Scientist: The target is a phycobilisome protein from Cyanobacteriota: MNHTLLNSIRESDGRYLSDLELRPLAQFVASFDTRFKTYARLRADGETLVLNALRQLMVGSYREVVQAHGAKCRRDMLYTLECIAKAVLIDDPDGFMEEYVMWMQNITRALHKQDSAIAAYRSLQAQVLAALPEASAQLINSYLDKLIQALSDGL

The starting design is a 94-residue minibinder: GSLFDEEAEKIARKLLYRLLDIAFDLAEAAGDNDERIDKIIKEIYKIAKFLIKLDVEVKDILKFMKKRLKKVKKKNPKAYKKAKKVYKKVKKMQ

Predicted structure:
Amino acid sequence: MNHTLLNSIRESDGRYLSDLELRPLAQFVASFDTRFKTYARLRADGETLVLNALRQLMVGSYREVVQAHGAKCRRDMLYTLECIAKAVLIDDPDGFMEEYVMWMQNITRALHKQDSAIAAYRSLQAQVLAALPEASAQLINSYLDKLIQALSDGL
Amino acid sequence: GSLFDEEAEKIARKLLYRLLDIAFDLAEAAGDNDERIDKIIKEIYKIAKFLIKLDVEVKDILKFMKKRLKKVKKKNPKAYKKAKKVYKKVKKMQ
């Protein structure tokens, strides 16, 4: 379900929405099982995914950044996964972009941390692919792709 | 504390109840179209099951459906017969 359907539900009574095609309702319902499973896995495994992503980052050229700022990186990456989990459950990728990604792009650019942030989220994508079912991993990584693209645009 | 608060689940429950309400509106308006009625009834059942996955009590779902079934019975008796079968299926999930 996209932002338009959510706004229609919020702004009108049931009569207005009953004029909509059955298809948007059916699409939201059909995808719900995958979205709920993905949400549940992020809730259960999110911290492990982030810690493993940071361990992998420690192997490469960003070791010193992780050593100096690891606790902050962990908290920021966990919050990102929480934002993704919420957006996945309610099927609101536009909300994720507007409410989170734009602010992260601005903050990361101002601090000149784009390269290390991109590397961390690519490491997280690899952990997600390795640990989660393909449907859930592709869904999560589609959100991380949007964040990585926004961070890259600030370079 | 918890990585995730329950705010997302609260929103999802509200959305699913609104969709359930819309599905009953569609059932009332489906006319004599068996194929359309069957599709709508399948969606009602799926939405009810997802509310249960989000920890909504079956008794609350049944109360909502019973109220809507009274309207469907008046406006579309054919859809009512099929929707009542779903009500019974949900009742067995208690």
């Amino acid at each position: 379900m996209n932002h338009t359907l959510l706004n229609s539900i919020r702004e009108s009574d049931g009569r207005y929405l009953s004029d909509l095609e059955l298809r948007p309702l059916a699409q939201f319902v059909a995808s719900f099982d995958t979205r709920f499973k993905t949400y549940a896995r992020l809730r259960a495994d999110g911290e492990t995914l982030v810690l493993n992503a940071l361990r992998q980052l420690m192997v490469g050229s960003y070791r010193e950044v992780v050593q100096a700022h690891g606790a902050k990186c962990r908290r920021d990456m966990l919050y990102t996964l929480e934002c993704i989990a919420k957006a996945v459950l309610i099927d609101d990728p536009d909300g994720f972009m507007e409410e989170y990604v734009m602010w992260m792009q601005n903050i990361t650019r101002a601090l000149h941390k784009q390269d290390s942030a991109i590397a961390a989220y690519r490491s997280l994508q690899a952990q997600v692919l390795a640990a989660l079912p393909e449907a859930s991993a592709q869904l999560i990584n589609s959100y991380l792709d949007k964040l990585i693209q926004a961070l890259s645009d600030g370079l | 504390g918890s990585l995730f608060d329950e705010e997302a689940e609260k929103i999802a429950r509200k959305l699913l109840y609104r969709l359930l309400d819309i599905a009953f509106d569609l059932a009332e308006a489906a006319g004599d179209n068996d194929e359309r009625i069957d599709k709508i009834i399948k969606e009602i059942y799926k939405i009810a099951k997802f509310l249960i996955k989000l920890d909504v009590e079956v008794k609350d779902i049944l109360k909502f459906m019973k109220k809507r079934l009274k309207k469907v019975k008046k406006k579309n008796p054919k859809a009512y017969k099929k929707a009542k079968k779903v009500y019974k299926k949900v009742k067995k999930m208690q």

Where do they meet?

Colleague: Two binder helices and the opening loop lie against a mostly helical target surface. Its hydrophobic residues include Leu22, Leu25, Phe28, Val29, Phe32 and Ile90, with charged Asp33 and Arg43 nearby. All structures and outcomes here come from comparing computed complexes, not from measurement.

Scientist: The starting design is our baseline, and round one makes L15F, L16K, L19F and L26T. Binder Leu15 touches target Met1 and Ile90, Leu16 touches Phe32, Leu19 meets Leu25 and Phe28, and Leu26 grazes Leu22. What happens?

Colleague: The modelled interface deteriorates sharply, and the binder has no reliable placement. Putting lysine against a hydrophobic surface may be costly, but four simultaneous mutations obscure the cause.

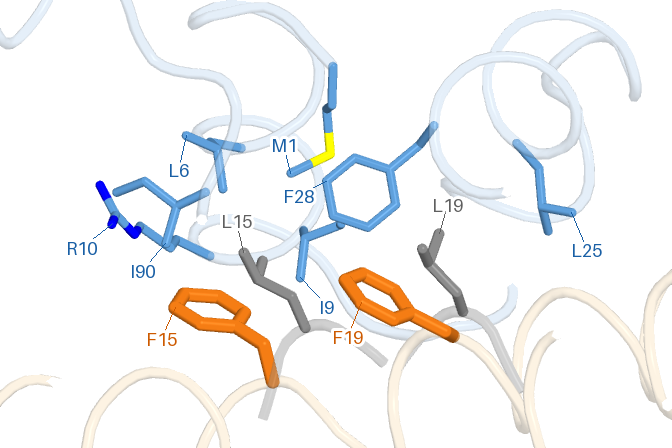
L19F and L15F overlaid on the earlier pose near target Met1, Leu25, Phe28 and Ile90, with old side chains gray, new ones orange and target residues blue. Here and below, any dashes link polar atoms that lie close in one sampled model; the text counts only contacts that most of the models share.

Scientist: What about R18K, R36L, L51I and L54P? Binder Arg18 and Leu51 have no consistent contacts, Arg36 brushes target Leu22, and Leu54 rests on Phe32 and Phe36.

Colleague: The modelled interface deteriorates severely, leaving no trustworthy pose. Proline disrupts helical hydrogen bonding, so L54P is a plausible but unproven cause.

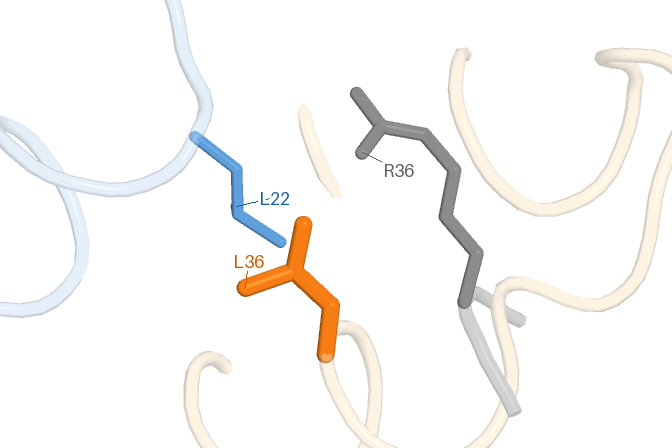
R36L overlaid on the earlier pose beside target Leu22.

Scientist: And K46V alone? Binder Lys46 lies against target Val29.

Colleague: The modelled interface deteriorates. Valine still touches Val29, and binder Leu26 gains packing on target Leu22, so the contacts don't explain it. Valine's weaker preference for helices might contribute.

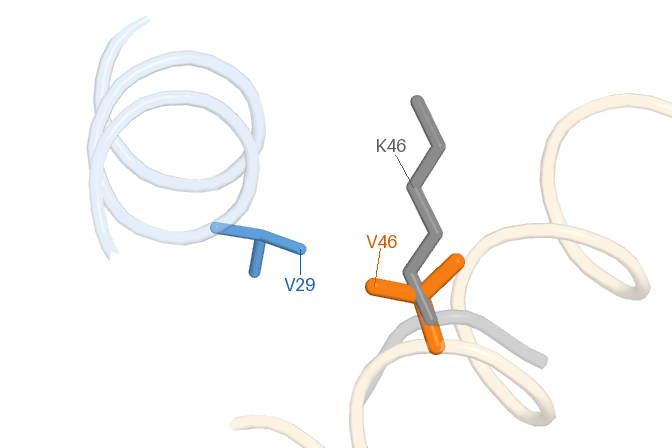
K46V beside target Val29.

Scientist: Next come F4W, L15F, I22L and K53D. Binder Phe4 nestles among target Leu42, Arg43, Glu82 and Ala85. Leu15 touches Met1 and Ile90, Ile22 grazes Leu25, and Lys53 forms a salt bridge with Asp33. How does that go?

Colleague: Together they make the modelled interface deteriorate. Binder Trp4 adds target Leu81 and a backbone hydrogen bond to Tyr39, Phe15 switches to Phe28, and Leu22 settles on target Leu25. Binder Asp53 touches Phe36 but loses the salt bridge, and Leu54 loses Phe32. Those losses may outweigh the gains.

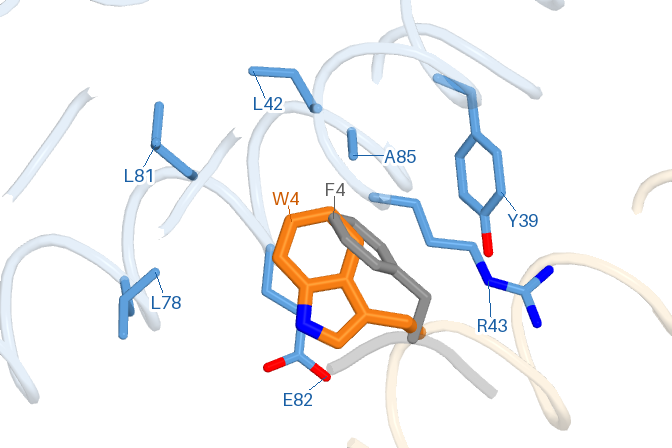
F4W among target Tyr39, Leu42, Arg43, Leu81, Glu82 and Ala85.

Scientist: What if L15K alone replaces the leucine touching target Met1 and Ile90?

Colleague: The modelled interface deteriorates. Lysine keeps Ile90 and hydrogen-bonds to its backbone, but Met1 is lost, and binder Leu19 leaves target Leu25. The new bond probably cannot repay the lost hydrophobic packing.

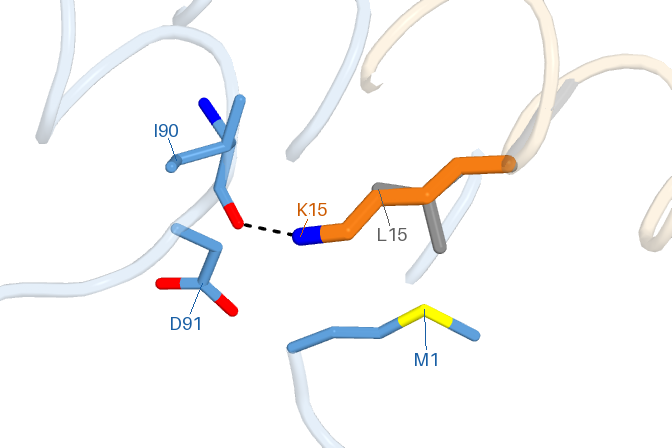
L15K near target Met1, Ile90 and Asp91, with the old binder overlaid on the new pose.

Scientist: Round six combines F4M, R36F, E43M and L54I. Binder Phe4 occupies the pocket by target Leu42 and Ala85, Arg36 skims Leu22, Glu43 touches Ala26, and Leu54 covers Phe32 and Phe36. The result?

Colleague: A large deterioration of the modelled interface, with no dependable pose. Removing the ring at position 4 or changing the shape at 54 could spoil the fit, though neither is tested alone.

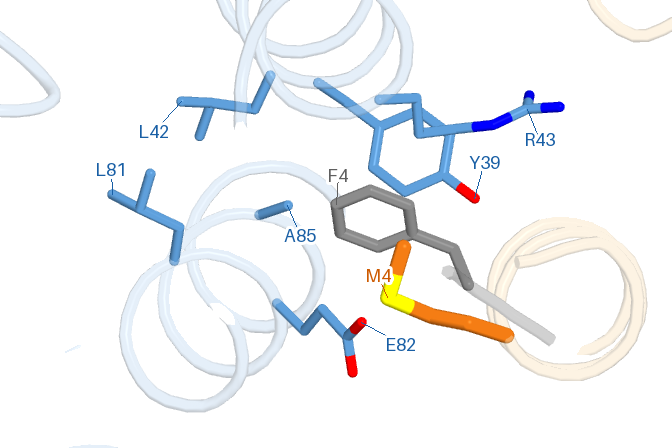
F4M with target Tyr39, Leu42, Arg43, Glu82 and Ala85.

Scientist: How about L26I, where the binder's leucine only just reaches target Leu22?

Colleague: The modelled interface is essentially unchanged. Isoleucine packs against Leu22, and binder Ala29 meets target Tyr16, but these additions apparently matter little. The baseline stays.

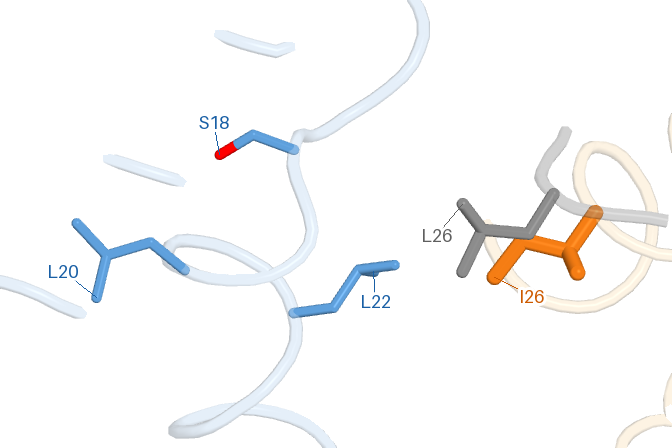
L26I near target Ser18, Leu20 and Leu22.

Scientist: Now take F4W, I22M, D25H and F50M. Binder Phe4 is in its pocket, Ile22 and Asp25 graze target Leu25 and Gly14 respectively, and Phe50 spans Val29, Phe32 and Asp33. What follows?

Colleague: The modelled interface holds level, so none is kept. Binder Trp4 trades target Leu42 for Tyr39 and hydrogen-bonds to Glu82, while Asp5 bonds to Tyr39 and Arg43. Met22 reaches target Ile9 and Leu17, His25 has no lasting contact, and Met50 lets go of Asp33. The pocket seems able to hold tryptophan, and gains and losses may cancel.

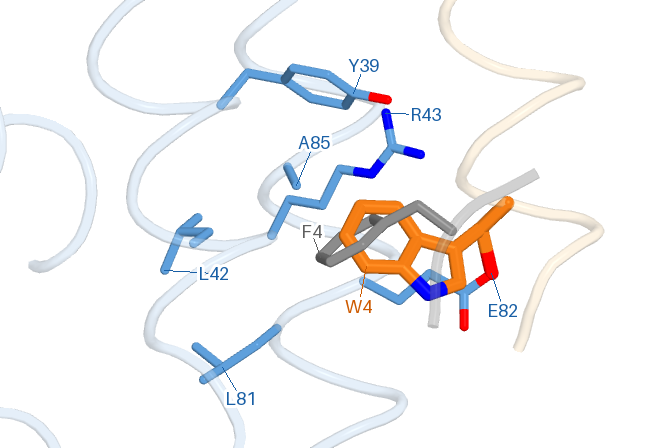
F4W among target Tyr39, Leu42, Arg43, Glu82 and Ala85.

Scientist: What does L16F do? Binder Leu16 leans on target Phe32.

Colleague: It leaves the modelled interface about where it was. The ring touches both Phe28 and Phe32, and binder Leu26 picks up target Leu22. There seems to be room for an aromatic, but little reward.

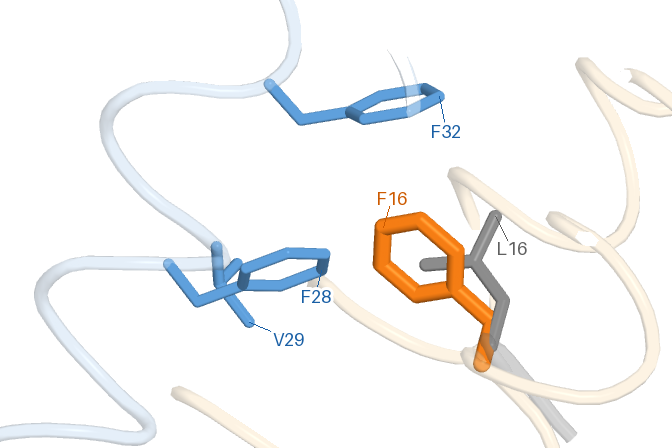
L16F beside target Phe28, Val29 and Phe32.

Scientist: And L19Y, at the binder leucine against target Leu25 and Phe28?

Colleague: No real change in the modelled interface. Tyrosine keeps both partners, so its ring probably does the same hydrophobic job. Leucine stays.

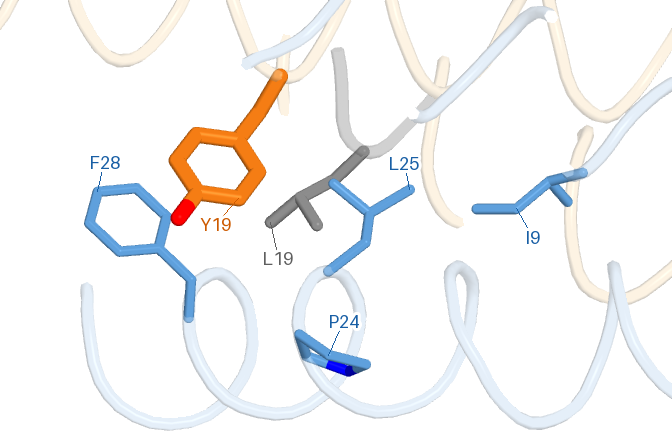
L19Y near target Ile9, Pro24, Leu25 and Phe28.

Scientist: Then there is F50L. Binder Phe50 lies across target Val29, Phe32 and Asp33. How does it fare?

Colleague: The modelled interface improves, and this becomes the baseline. Leucine retains only Phe32, while binder Leu26 gains target Leu22. Dropping the bulky ring may let the helices seat better, even though position 50 touches less.

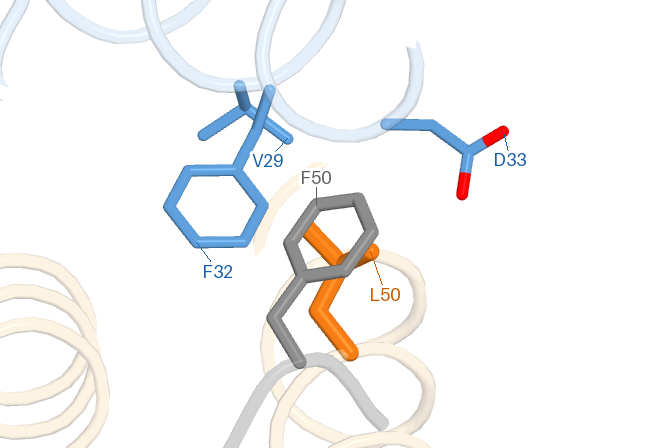
F50L beside target Val29, Phe32 and Asp33.

Scientist: With Leu50 in place, what about R36Y? Binder Arg36 hardly reaches target Leu22.

Colleague: The modelled interface stays much the same, and the mutation is not kept. Tyrosine packs against Leu22, and binder Lys53 adds target Phe36, but that seems too little to matter.

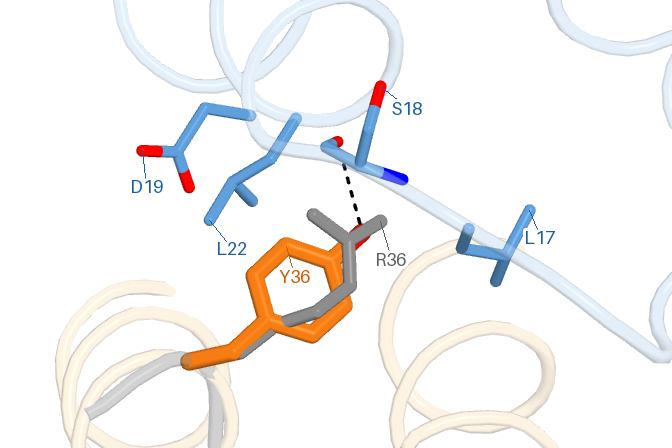
R36Y near target Leu17, Asp19 and Leu22, with the old binder overlaid on the new pose.

Scientist: Round thirteen brings F4L, L50W, K53D and L54Y. Binder Phe4 fills its pocket, now including target Leu81. Leu50 touches Phe32, Lys53 pairs with Asp33, and Leu54 meets Phe32 and Phe36. What comes of it?

Colleague: The modelled interface deteriorates drastically, and no pose is credible. Two large rings could crowd target Phe32, binder Asp53 could repel Asp33, and leucine may underfill the pocket. Their effects cannot be separated.

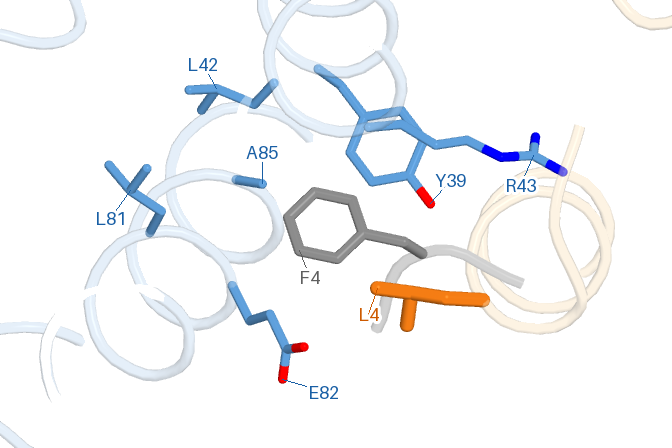
F4L overlaid on the earlier pose among target Leu42, Arg43, Leu81, Glu82 and Ala85.

Scientist: What about A23L, A29G, R36Y and L50Q? Binder Ala23 grazes target Leu25, Ala29 has no regular partner, Arg36 brushes Leu22, and Leu50 sits on Phe32.

Colleague: The modelled interface improves greatly, making this the baseline. Binder Leu23 packs against target Leu25, while Gly29 has no steady contact. Tyr36 meets Tyr16 and Leu22 and hydrogen-bonds to the backbone of Leu17. Gln50 keeps Phe32 and bonds to the backbone of Val29.

The pose also shifts. Binder Glu9 hydrogen-bonds to target Tyr39, Lys39 pairs with Asp19, and Leu26 moves from Leu22 to Leu17. Binder Ile22 loses target Leu25, and Ile40 loses Leu22. Since R36Y alone makes little difference, the gain probably comes from the other mutations or the combination.

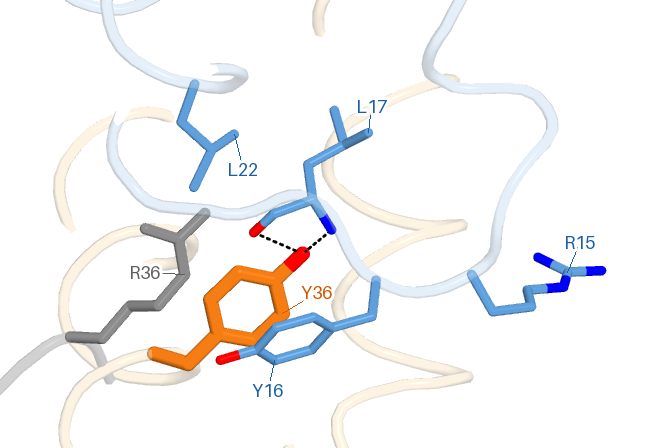
R36Y with target Arg15, Tyr16, Leu17 and Leu22.

Scientist: From there, how do L3P, D25E, K39E and E43F fare? Binder Leu3 touches target Leu78, Asp25 has no stable contact, Lys39 pairs with Asp19, and Glu43 lies on Ala26.

Colleague: With these, the modelled interface deteriorates. Binder Phe43 spreads over target Leu25, Ala26 and Val29, and Asp5 escapes the like charge of Glu82. But Pro3 loses Leu78, Glu25 finds no partner, and Glu39 sits near negative Asp19. Turning that salt bridge into repulsion is a likely cost, though it is not isolated.

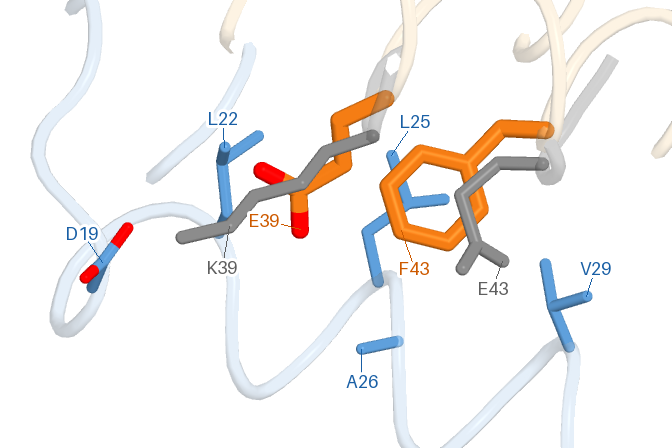
E43F and K39E near target Asp19, Leu22, Leu25, Ala26 and Val29.

Scientist: Which design comes out best overall?

Colleague: The one from round fourteen, carrying A23L, A29G, R36Y and F50Q relative to the start. Its predicted interface is confident and far better than the original.

Its sequence is: GSLFDEEAEKIARKLLYRLLDILFDLAEGAGDNDEYIDKIIKEIYKIAKQLIKLDVEVKDILKFMKKRLKKVKKKNPKAYKKAKKVYKKVKKMQ

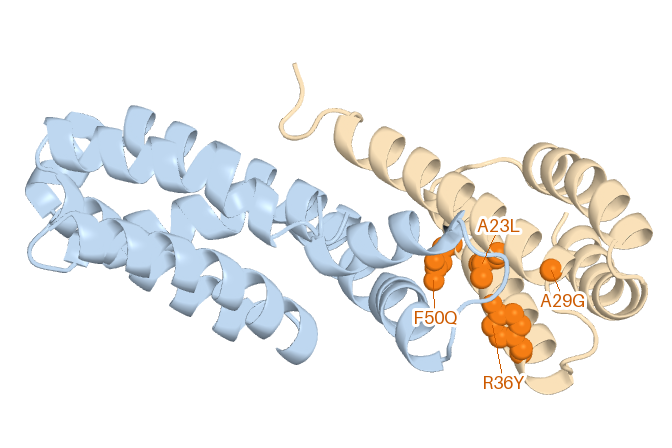
The final complex, with the target pale blue, the binder pale orange and the side chains that differ from the start as orange spheres.

Scientist: So what does this target want from a binder?

Colleague: The predictions favor a hydrophobic strip with matched polar contacts. An aromatic at binder position 4 suits the pocket around target Leu42, Leu81 and Ala85. On the first helix, binder Ile11 and Ala12 cover target Ile90 and Leu89, while Leu19 and Leu23 cover Leu25, with Leu19 also reaching Phe28.

On the second helix, binder Lys46 and Ile47 meet target Val29, and Leu54 meets Phe32 and Phe36. Position 50 does better with leucine than phenylalanine, and the best combination has glutamine there and tyrosine at 36, both bonding to the target backbone. Binder Glu7, Glu9, Lys39 and Lys53 complement target Lys86, Arg43, Asp19 and Asp33, respectively.

The predictions argue against lysine at binder position 15 and valine at 46. Less certainly, because these come only in combinations, they disfavor acids at 39 or 53, losing the ring at 4, and replacing Leu54. Extra contacts alone often bring no predicted gain.